Client: The target is the co-chaperonin GroES from Rhodothermus marinus: MAKVKIKPLSDRVVIKPEPPEEKTESGLYIPDTAKEKPQRGTVIAVGPGRVENGTKIEMSVKEGDKVLYGKYAGTEITIDGEEYLIMRETDILGIIEEEK

The starting antibody Fv is: VH: QVQLVESGGGVVRPGRSLRLSCAASGFTFNKYSMNWVRQAPGKGLEWVAYINHNGSVKYYRDSVKGRFTISRDDSKNTLYLQMNSLRTEDTAVYYCARFFARPGRRGVFTSVFDVWGLGTTVTVSS VL: DIVMTQSPLSLSVTPGEPASISCRSSQSLLDDDGNNFLDWYLQKPGHSPQLLIYLASKRESGVPDRFSGSGSGTEYTLKISRVEAEDVGVYYCMQALENPLTFGQGTKLEIK

Predicted starting complex, target first:
Amino acid sequence: MAKVKIKPLSDRVVIKPEPPEEKTESGLYIPDTAKEKPQRGTVIAVGPGRVENGTKIEMSVKEGDKVLYGKYAGTEITIDGEEYLIMRETDILGIIEEEK
Amino acid sequence: QVQLVESGGGVVRPGRSLRLSCAASGFTFNKYSMNWVRQAPGKGLEWVAYINHNGSVKYYRDSVKGRFTISRDDSKNTLYLQMNSLRTEDTAVYYCARFFARPGRRGVFTSVFDVWGLGTTVTVSS
Amino acid sequence: DIVMTQSPLSLSVTPGEPASISCRSSQSLLDDDGNNFLDWYLQKPGHSPQLLIYLASKRESGVPDRFSGSGSGTEYTLKISRVEAEDVGVYYCMQALENPLTFGQGTKLEIK
């Protein structure tokens, strides 16, 4: 079957992990004292947001965003040899913005 | 190096059987869905059969259903096509092809044929 | 089954000139999420096919940017902005929306 859909629920996000980072300039700052090296990825799909007491809480990320997340964040899923992660938005550390 | 190598083609009479093999190397075979695609002499491409990564799901084009069986042996990194009750219209070059996922919009994925073998020729004639 | 119809079936192009190949499907290939399930493959003489374009307009890694795909629903186009000698072969569109996966008849591209 060529078509597969993954619909993230609640505040979950599907991430395509990037290969190990090559040397690049970034506007995102990570403390030197962090024990774990954060990872980079691209947002592939975004859930509808969580509902708290009848109020929808909007997602802070959107499809196409470049994001930084913790090394052990999320659950791996494999689709025909490609690995993706599904995680909660709260596992995302930040959005990478590359404006000069 | 990702590679697919088909074998087992030959010349047979109608009603006979052949078993094609596709030896995979350079990737983790049991993580991929696999397909057979054929091409009759001087003609276009025709999808034949599909098997998912663990062999639990199989699909066939109608014209081969009941005669052909796709299978895999992950311990040998090998895809198979058992072709029974062969007909002259089954004459073709048979390719094995790997599905590989590509993301689309809104959590949708499509699998594409990213790696093809060189093909093995099956000729069914009196 | 979704029938895929290509035009033209044969095309002869002077090197450096553009080429355009059309593909029509008997049913819409557009899904509910805005994805057009149409792929383009090239089979060079003596070789197995290779992927050029997926989801109508997305170029596969390593494919030159002179190749572009467009279209939606039931009508799709592959364009080559400047044809080179290495572009000769047979071009196939394929629908990836539902089983059985089906190809167009092929378009043979030749150099004048």

Consultant: The structures and binding effects here, however plausible, are computed rather than measured.

Client: Numbering sequentially along each chain, heavy-chain R105 only grazes target E63. What does R105Y do to engagement?

Consultant: Probably nothing: predicted binding is about the same, so the starting design remains the template, our running best. Tyrosine also just brushes E63, which suggests that neither side chain contributes much.

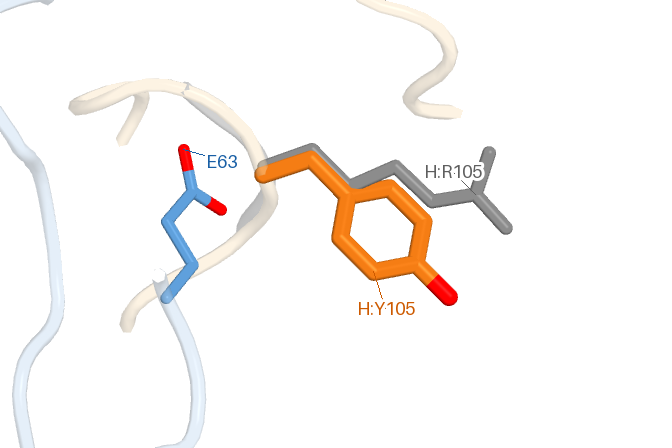
Heavy-chain R105Y beside target E63, with the old side chain gray, the new one orange and target residues blue. These views use one predicted model apiece and draw its polar contacts as dashes; some don't hold up in repeat predictions, and the text doesn't count them.

Client: Heavy-chain F109 shares a backbone hydrogen bond with target V4 and nestles among I6, I44, I79 and Y84. How does predicted affinity change with F109W?

Consultant: It falls, and the template stays. No reliable bound arrangement emerges. Tryptophan may be too large for this hydrophobic pocket.

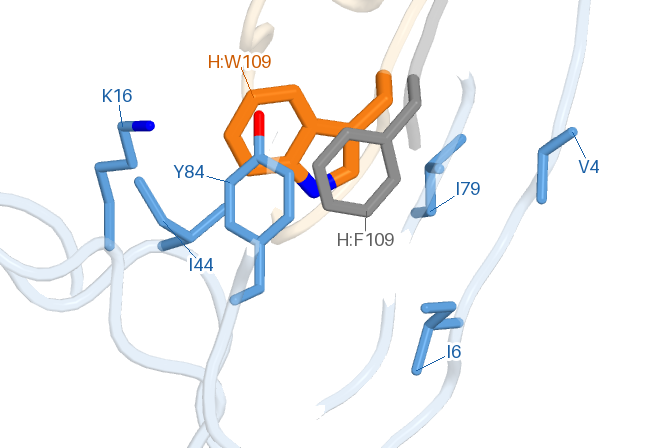
Heavy-chain F109W, overlaid on the template's pose, among target V4, I6, I44, I79 and Y84.

Client: Heavy-chain V108 lies against target K3 and K5. Should V108T enhance or reduce affinity?

Consultant: It is expected to do neither, and is not kept. Threonine touches K3 but not K5, while heavy-chain F99 gains contact with target D80. Its similar branched shape may explain the tolerance.

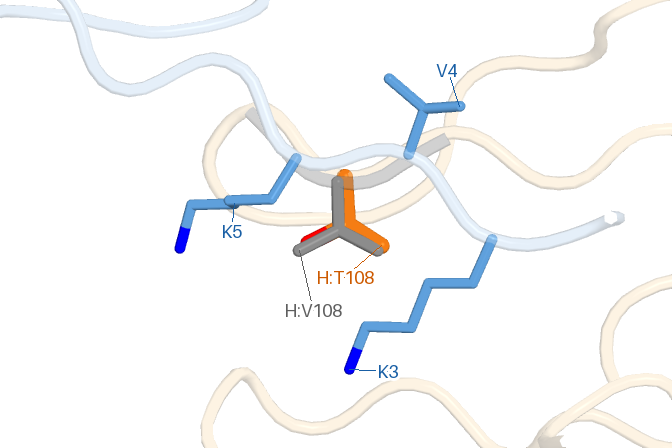
Heavy-chain V108T with target K3, V4 and K5.

Client: Heavy-chain A101 touches target I79, and light-chain F37 touches target K3. Does heavy-chain A101S + light-chain F37M make a weaker or stronger partner?

Consultant: Stronger, by prediction, and both edits enter the template. S101 rests against target I79 and E82, pairs its backbone with D80 and hydrogen-bonds to Y84. Light-chain M37 still touches K3, and heavy-chain F99 reaches D80. Serine's small hydroxyl plausibly helps, though this trial cannot separate the edits.

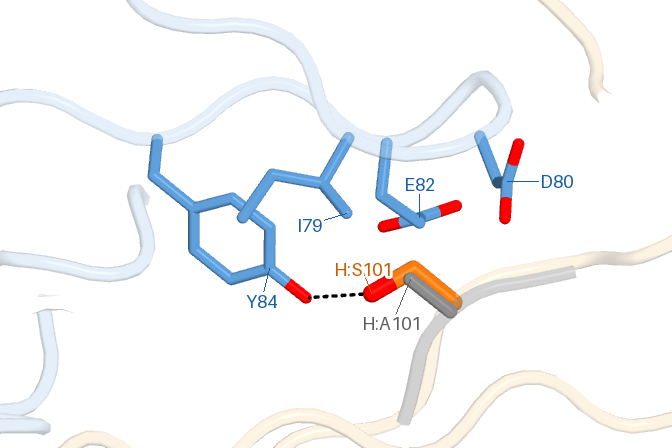
Heavy-chain A101S with target I79, D80, E82 and Y84.

Client: Heavy-chain S101 now has those contacts, and the heavy-chain R106 backbone hydrogen-bonds to target E63. Would S101W + R106E help or hurt?

Consultant: It is predicted to hurt badly, so the template stands. The complex is too uncertain to read contacts from. Tryptophan could overcrowd serine's site, and glutamate could repel E63.

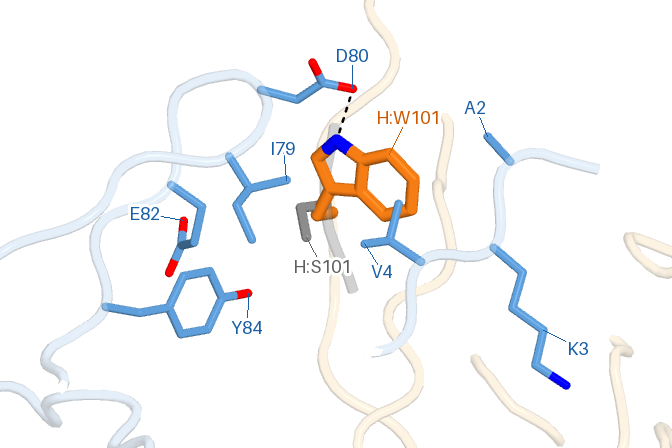
Heavy-chain S101W with target residues including I79, D80, E82 and Y84.

Client: Light-chain D33 lies against target K5 and forms a salt bridge with it. Is D33W a better, worse or equivalent binder?

Consultant: A worse one, as modelled, and it is dropped. Tryptophan still touches K5, and the heavy-chain R106 backbone gains a hydrogen bond to that lysine. Apparently neither makes up for the lost charge pair.

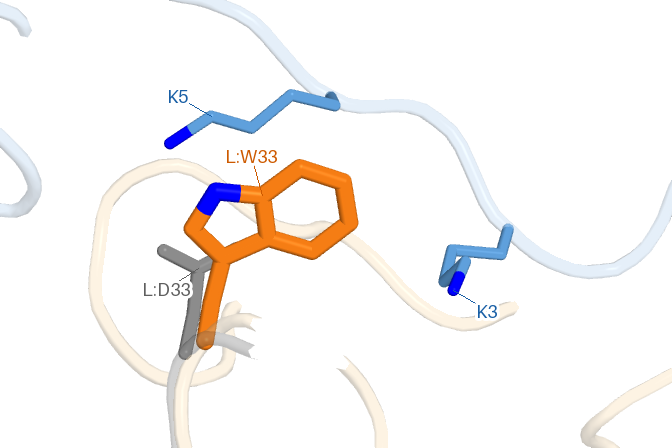
Light-chain D33W beside target K3 and K5.

Client: Heavy-chain S101 bonds to target D80 and Y84, while light-chain N36 has no lasting contact. What does heavy-chain S101V + light-chain N36H mean for engagement?

Consultant: Much weaker engagement is predicted, so neither edit stays. The binder cannot be placed with confidence. Valine's branching and missing hydroxyl are the likelier cause, but the histidine may contribute.

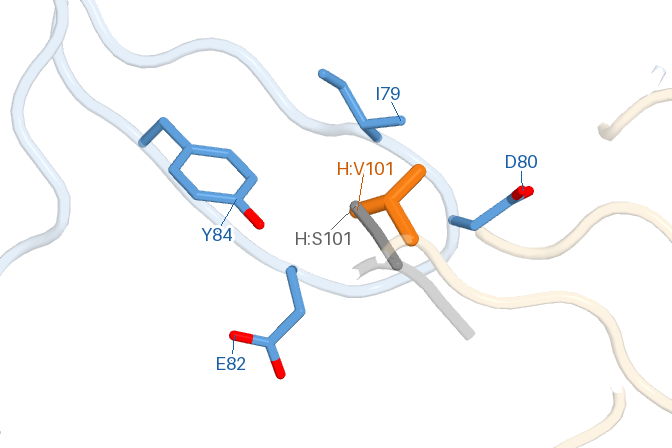
Heavy-chain S101V, overlaid on the template's pose, with target I79, D80, E82 and Y84.

Client: Heavy-chain F100 leans on target E82. What happens to predicted affinity with F100S?

Consultant: It rises sharply, and this becomes the template. S100 hydrogen-bonds to E82, and heavy-chain R102 gains a salt bridge to the same glutamate. Heavy-chain S101 adds a bond to the target I79 backbone and light-chain N99 meets target M1, though heavy-chain F99 leaves D80. A carboxylate probably prefers these polar partners to a phenyl ring.

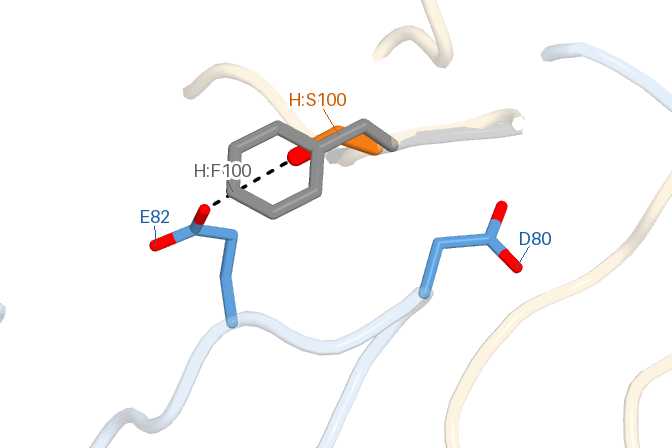
Heavy-chain F100S beside target D80 and E82.

Client: Heavy-chain K31 touches target T78, pairs backbones with G81 and salt-bridges E83. Heavy-chain V57 makes no stable contact, and heavy-chain S101 bonds to target I79, D80 and Y84. Is K31R + V57E + S101A enhancing or reducing?

Consultant: It is expected to reduce affinity, and the template holds. R31 preserves lysine's contacts and E57 stays clear of the target. A101 keeps the D80 bond but loses those to I79 and Y84, and heavy-chain R102 loses its bridge to target E82. That points toward the missing hydroxyl without isolating it.

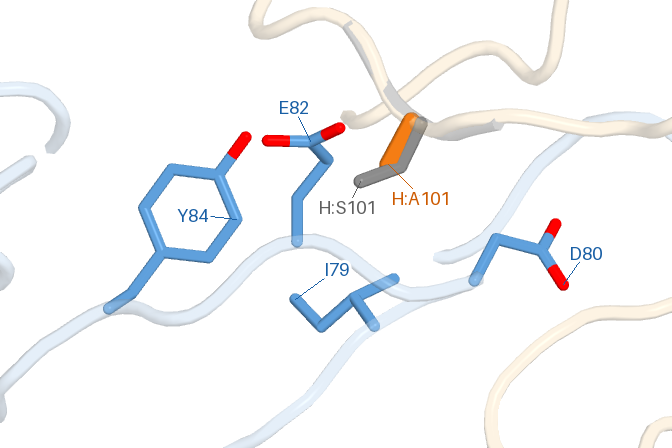
Heavy-chain S101A with target I79, D80, E82 and Y84.

Client: On the heavy chain, Y32 covers target D80 and G81, S100 bonds to target E82, and P103 sits on target I44. Is Y32M + S100F + P103D a weaker or stronger partner?

Consultant: Far weaker, it appears from the prediction, and it is set aside. There is no dependable pose to inspect. S100F reverses a favorable edit, and P103D would put charge beside a hydrophobic residue, but each edit's share is unknown.

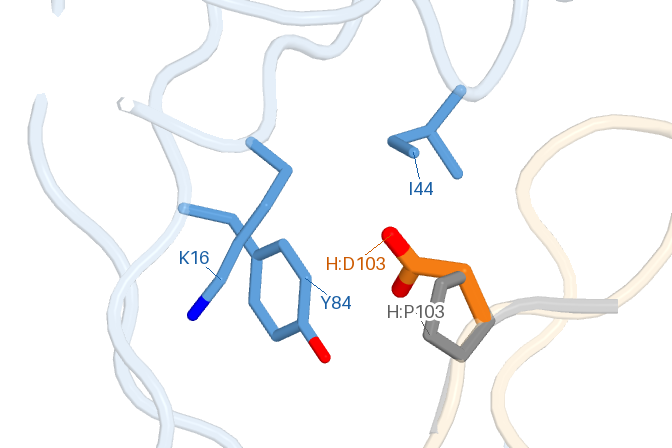
Heavy-chain P103D, overlaid on the template's pose, with target K16, I44 and Y84.

Client: Heavy-chain K31 engages target T78, G81 and E83, heavy-chain Y59 touches target M1, and the heavy-chain R106 backbone bonds to target E63. Would K31Y + Y59M + R106Y help or hurt?

Consultant: Hurt, and greatly, according to the prediction, so the template is unchanged. Most contacts survive, and heavy-chain S101 even adds one with target E82, but Y31 cannot salt-bridge E83. Removing positive charges near these glutamates may be the cost.

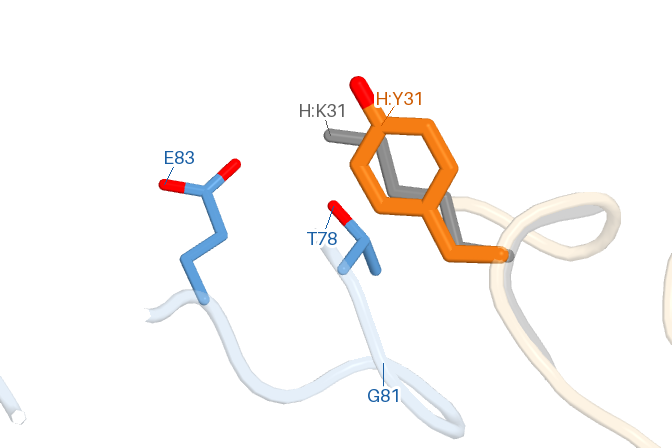
Heavy-chain K31Y with target T78, G81 and E83.

Client: Heavy-chain Y32 rests on target D80 and G81, heavy-chain S101 bonds to target I79, D80 and Y84, and light-chain A96 skims target A2. How does heavy-chain Y32R + heavy-chain S101V + light-chain A96Y affect engagement?

Consultant: Predicted engagement is far weaker, and nothing is kept. R32 bonds to the D80 backbone and salt-bridges target E82, while Y96 touches target M1 and bonds to the A2 backbone. But V101 loses serine's hydrogen bonds, heavy-chain K31 and R102 lose their salt bridges, and heavy-chain D114 comes near the like-charged E82. Those costs seem to outweigh the additions.

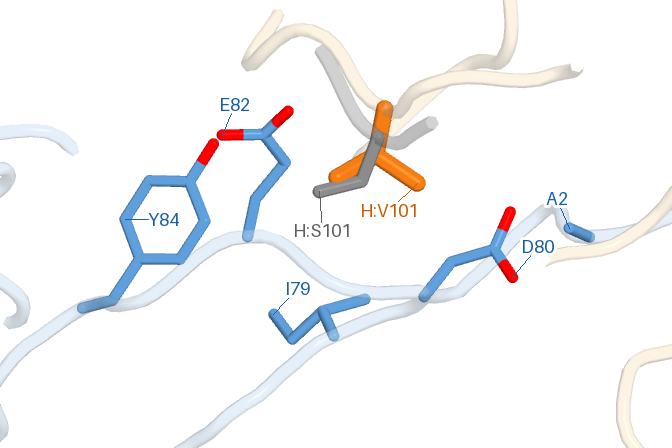
Heavy-chain S101V with target A2, I79, D80, E82 and Y84.

Client: Starting from the same bonds to target I79, D80 and Y84, how does heavy-chain S101T alone change predicted affinity?

Consultant: It falls steeply, so serine stays. Threonine keeps the I79 and Y84 bonds but loses backbone pairing with D80. Heavy-chain K31 also loses its bridge to target E83, and heavy-chain F99 leaves target A2. A hydroxyl seems insufficient: the extra methyl probably displaces the loop.

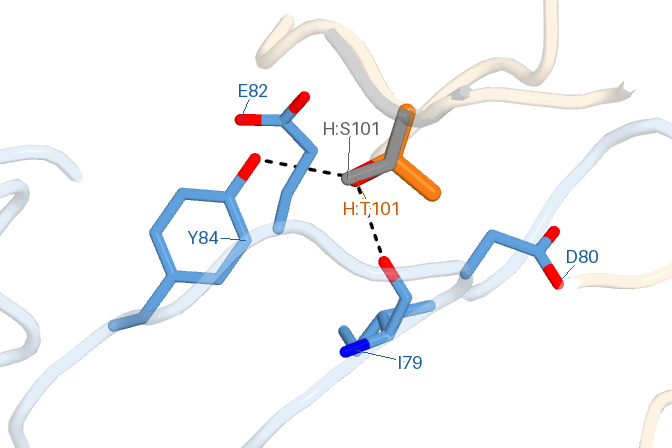
Heavy-chain S101T with target I79, D80, E82 and Y84.

Client: Heavy-chain Y32 lies over target D80 and G81. Is Y32M by itself enhancing or reducing?

Consultant: It is expected to reduce affinity, so tyrosine remains. Methionine touches the same residues, but heavy-chain S101 loses its backbone bond with D80. The rigid ring may hold this target turn in position.

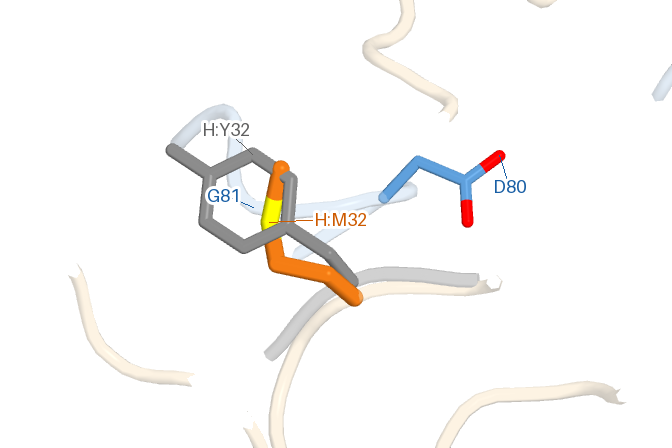
Heavy-chain Y32M beside target D80 and G81.

Client: Heavy-chain R102 salt-bridges target E82, and heavy-chain F109 fills the hydrophobic pocket while bonding to target V4. Is R102I + F109P a weaker or stronger partner?

Consultant: Much weaker, as computed, and the template stays. No trustworthy pose results. Proline lacks the amide hydrogen used in backbone pairing, and isoleucine cannot form a salt bridge, so either could contribute.

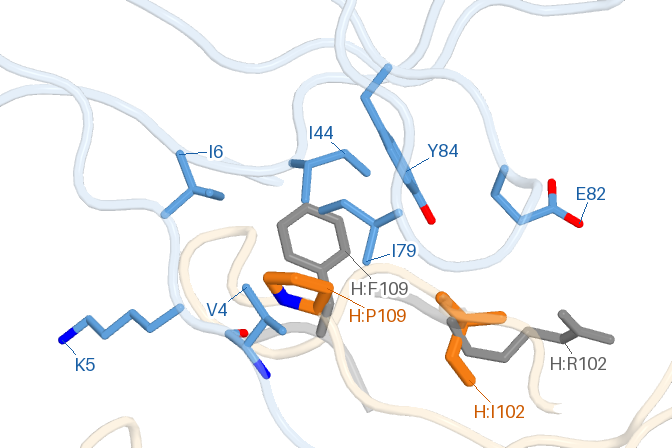
Heavy-chain R102I + F109P, overlaid on the template's pose, with target V4, I6, I44, I79, E82 and Y84.

Client: Heavy-chain R105 grazes target E63, heavy-chain F109 occupies that pocket, and light-chain N99 touches target M1. Would heavy-chain R105Y + heavy-chain F109I + light-chain N99D help or hurt?

Consultant: It is predicted to help, and all three join the template. I109 keeps phenylalanine's contacts and adds packing against target V4, while heavy-chain G107 gains a backbone bond with target I44. Y105 and D99 scarcely reach the target, and heavy-chain S100 and R102 lose their bonds to E82. Isoleucine may seat the loop better, and R105Y alone looks neutral, but the credit remains uncertain.

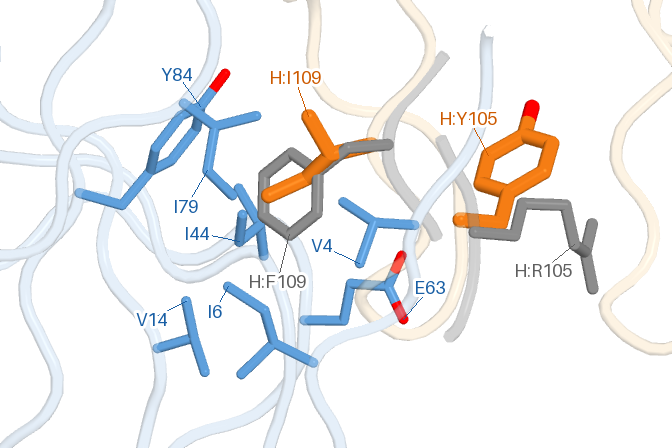
Heavy-chain R105Y + F109I with target V4, I6, I44, E63, I79 and Y84.

Client: Heavy-chain S101 still bonds to target I79, D80 and Y84. Is S101I a better, worse or equivalent binder?

Consultant: A far worse one, by prediction, and it is discarded. Its placement on the target is unresolved. Isoleucine branches next to the backbone, like valine and threonine, and probably cannot fit.

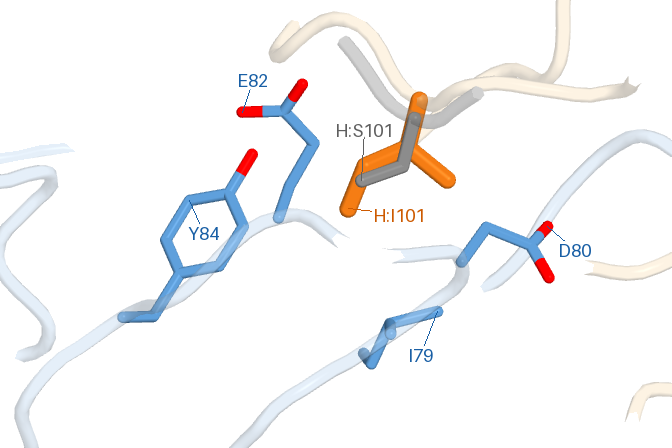
Heavy-chain S101I with target I79, D80, E82 and Y84.

Client: Heavy-chain Y32 contacts target D80 and G81, while heavy-chain S100 now only brushes target D80 and E82. What does Y32L + S100N do to engagement?

Consultant: Weaker engagement is predicted, so the template holds. Leucine retains tyrosine's contacts, and asparagine bonds to the D80 backbone and touches E82. The contacts do not explain the decline.

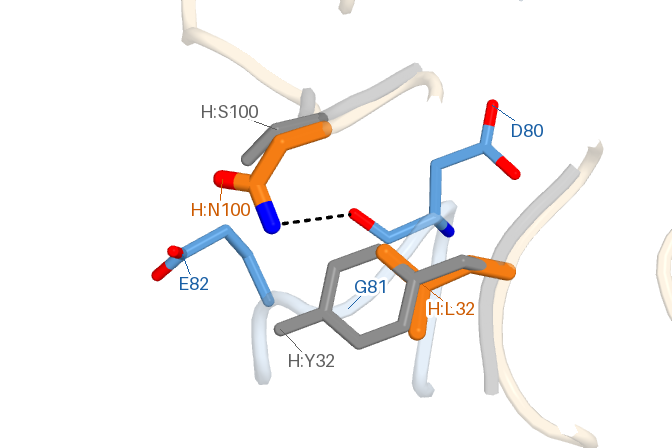
Heavy-chain Y32L + S100N with target D80, G81 and E82.

Client: Which design is best overall?

Consultant: The one carrying heavy-chain F100S + A101S + R105Y + F109I and light-chain F37M + N99D. It has a confidently modelled interface and is predicted to bind far better than the start: VH: QVQLVESGGGVVRPGRSLRLSCAASGFTFNKYSMNWVRQAPGKGLEWVAYINHNGSVKYYRDSVKGRFTISRDDSKNTLYLQMNSLRTEDTAVYYCARFSSRPGYRGVITSVFDVWGLGTTVTVSS VL: DIVMTQSPLSLSVTPGEPASISCRSSQSLLDDDGNNMLDWYLQKPGHSPQLLIYLASKRESGVPDRFSGSGSGTEYTLKISRVEAEDVGVYYCMQALEDPLTFGQGTKLEIK

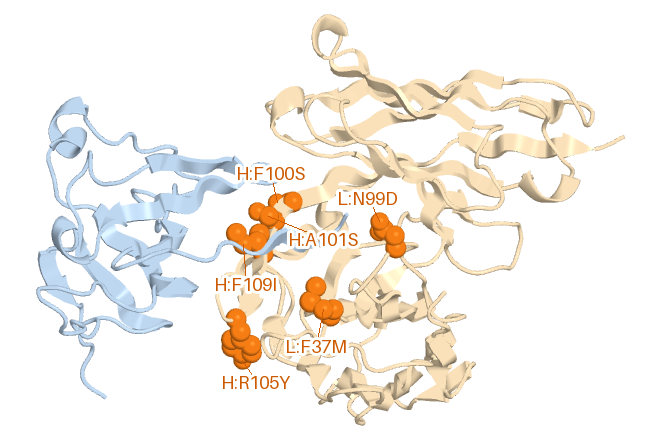
The final complex, with the target pale blue, the binder pale orange and side chains changed from the start as orange spheres.

Client: What does this target want from a binder?

Consultant: The predictions favor a heavy-chain CDR3 loop that pairs backbones with the target: S101 with target D80, G107 with target I6 and I44, I109 with target V4, and S111 with target A2. Heavy-chain 109 suits isoleucine or phenylalanine in the hydrophobic pocket. Serine does best among the residues tried at heavy-chain 101, and far outdoes phenylalanine at 100.

Around that core, they favor heavy-chain Y32 over target D80 and G81, with heavy-chain S33 and S111 hydrogen-bonding to D80. Charges are complementary: heavy-chain K31 faces target E83, and light-chain D31 and D33 face target K3 and K5.

They argue against branched or bulky residues at heavy-chain 101, tryptophan at heavy-chain 109, and giving up the heavy-chain Y32 ring or the light-chain D33 charge. Proline at heavy-chain 109 and aspartate at heavy-chain 103 also look unfavorable, though that evidence comes only from combined edits.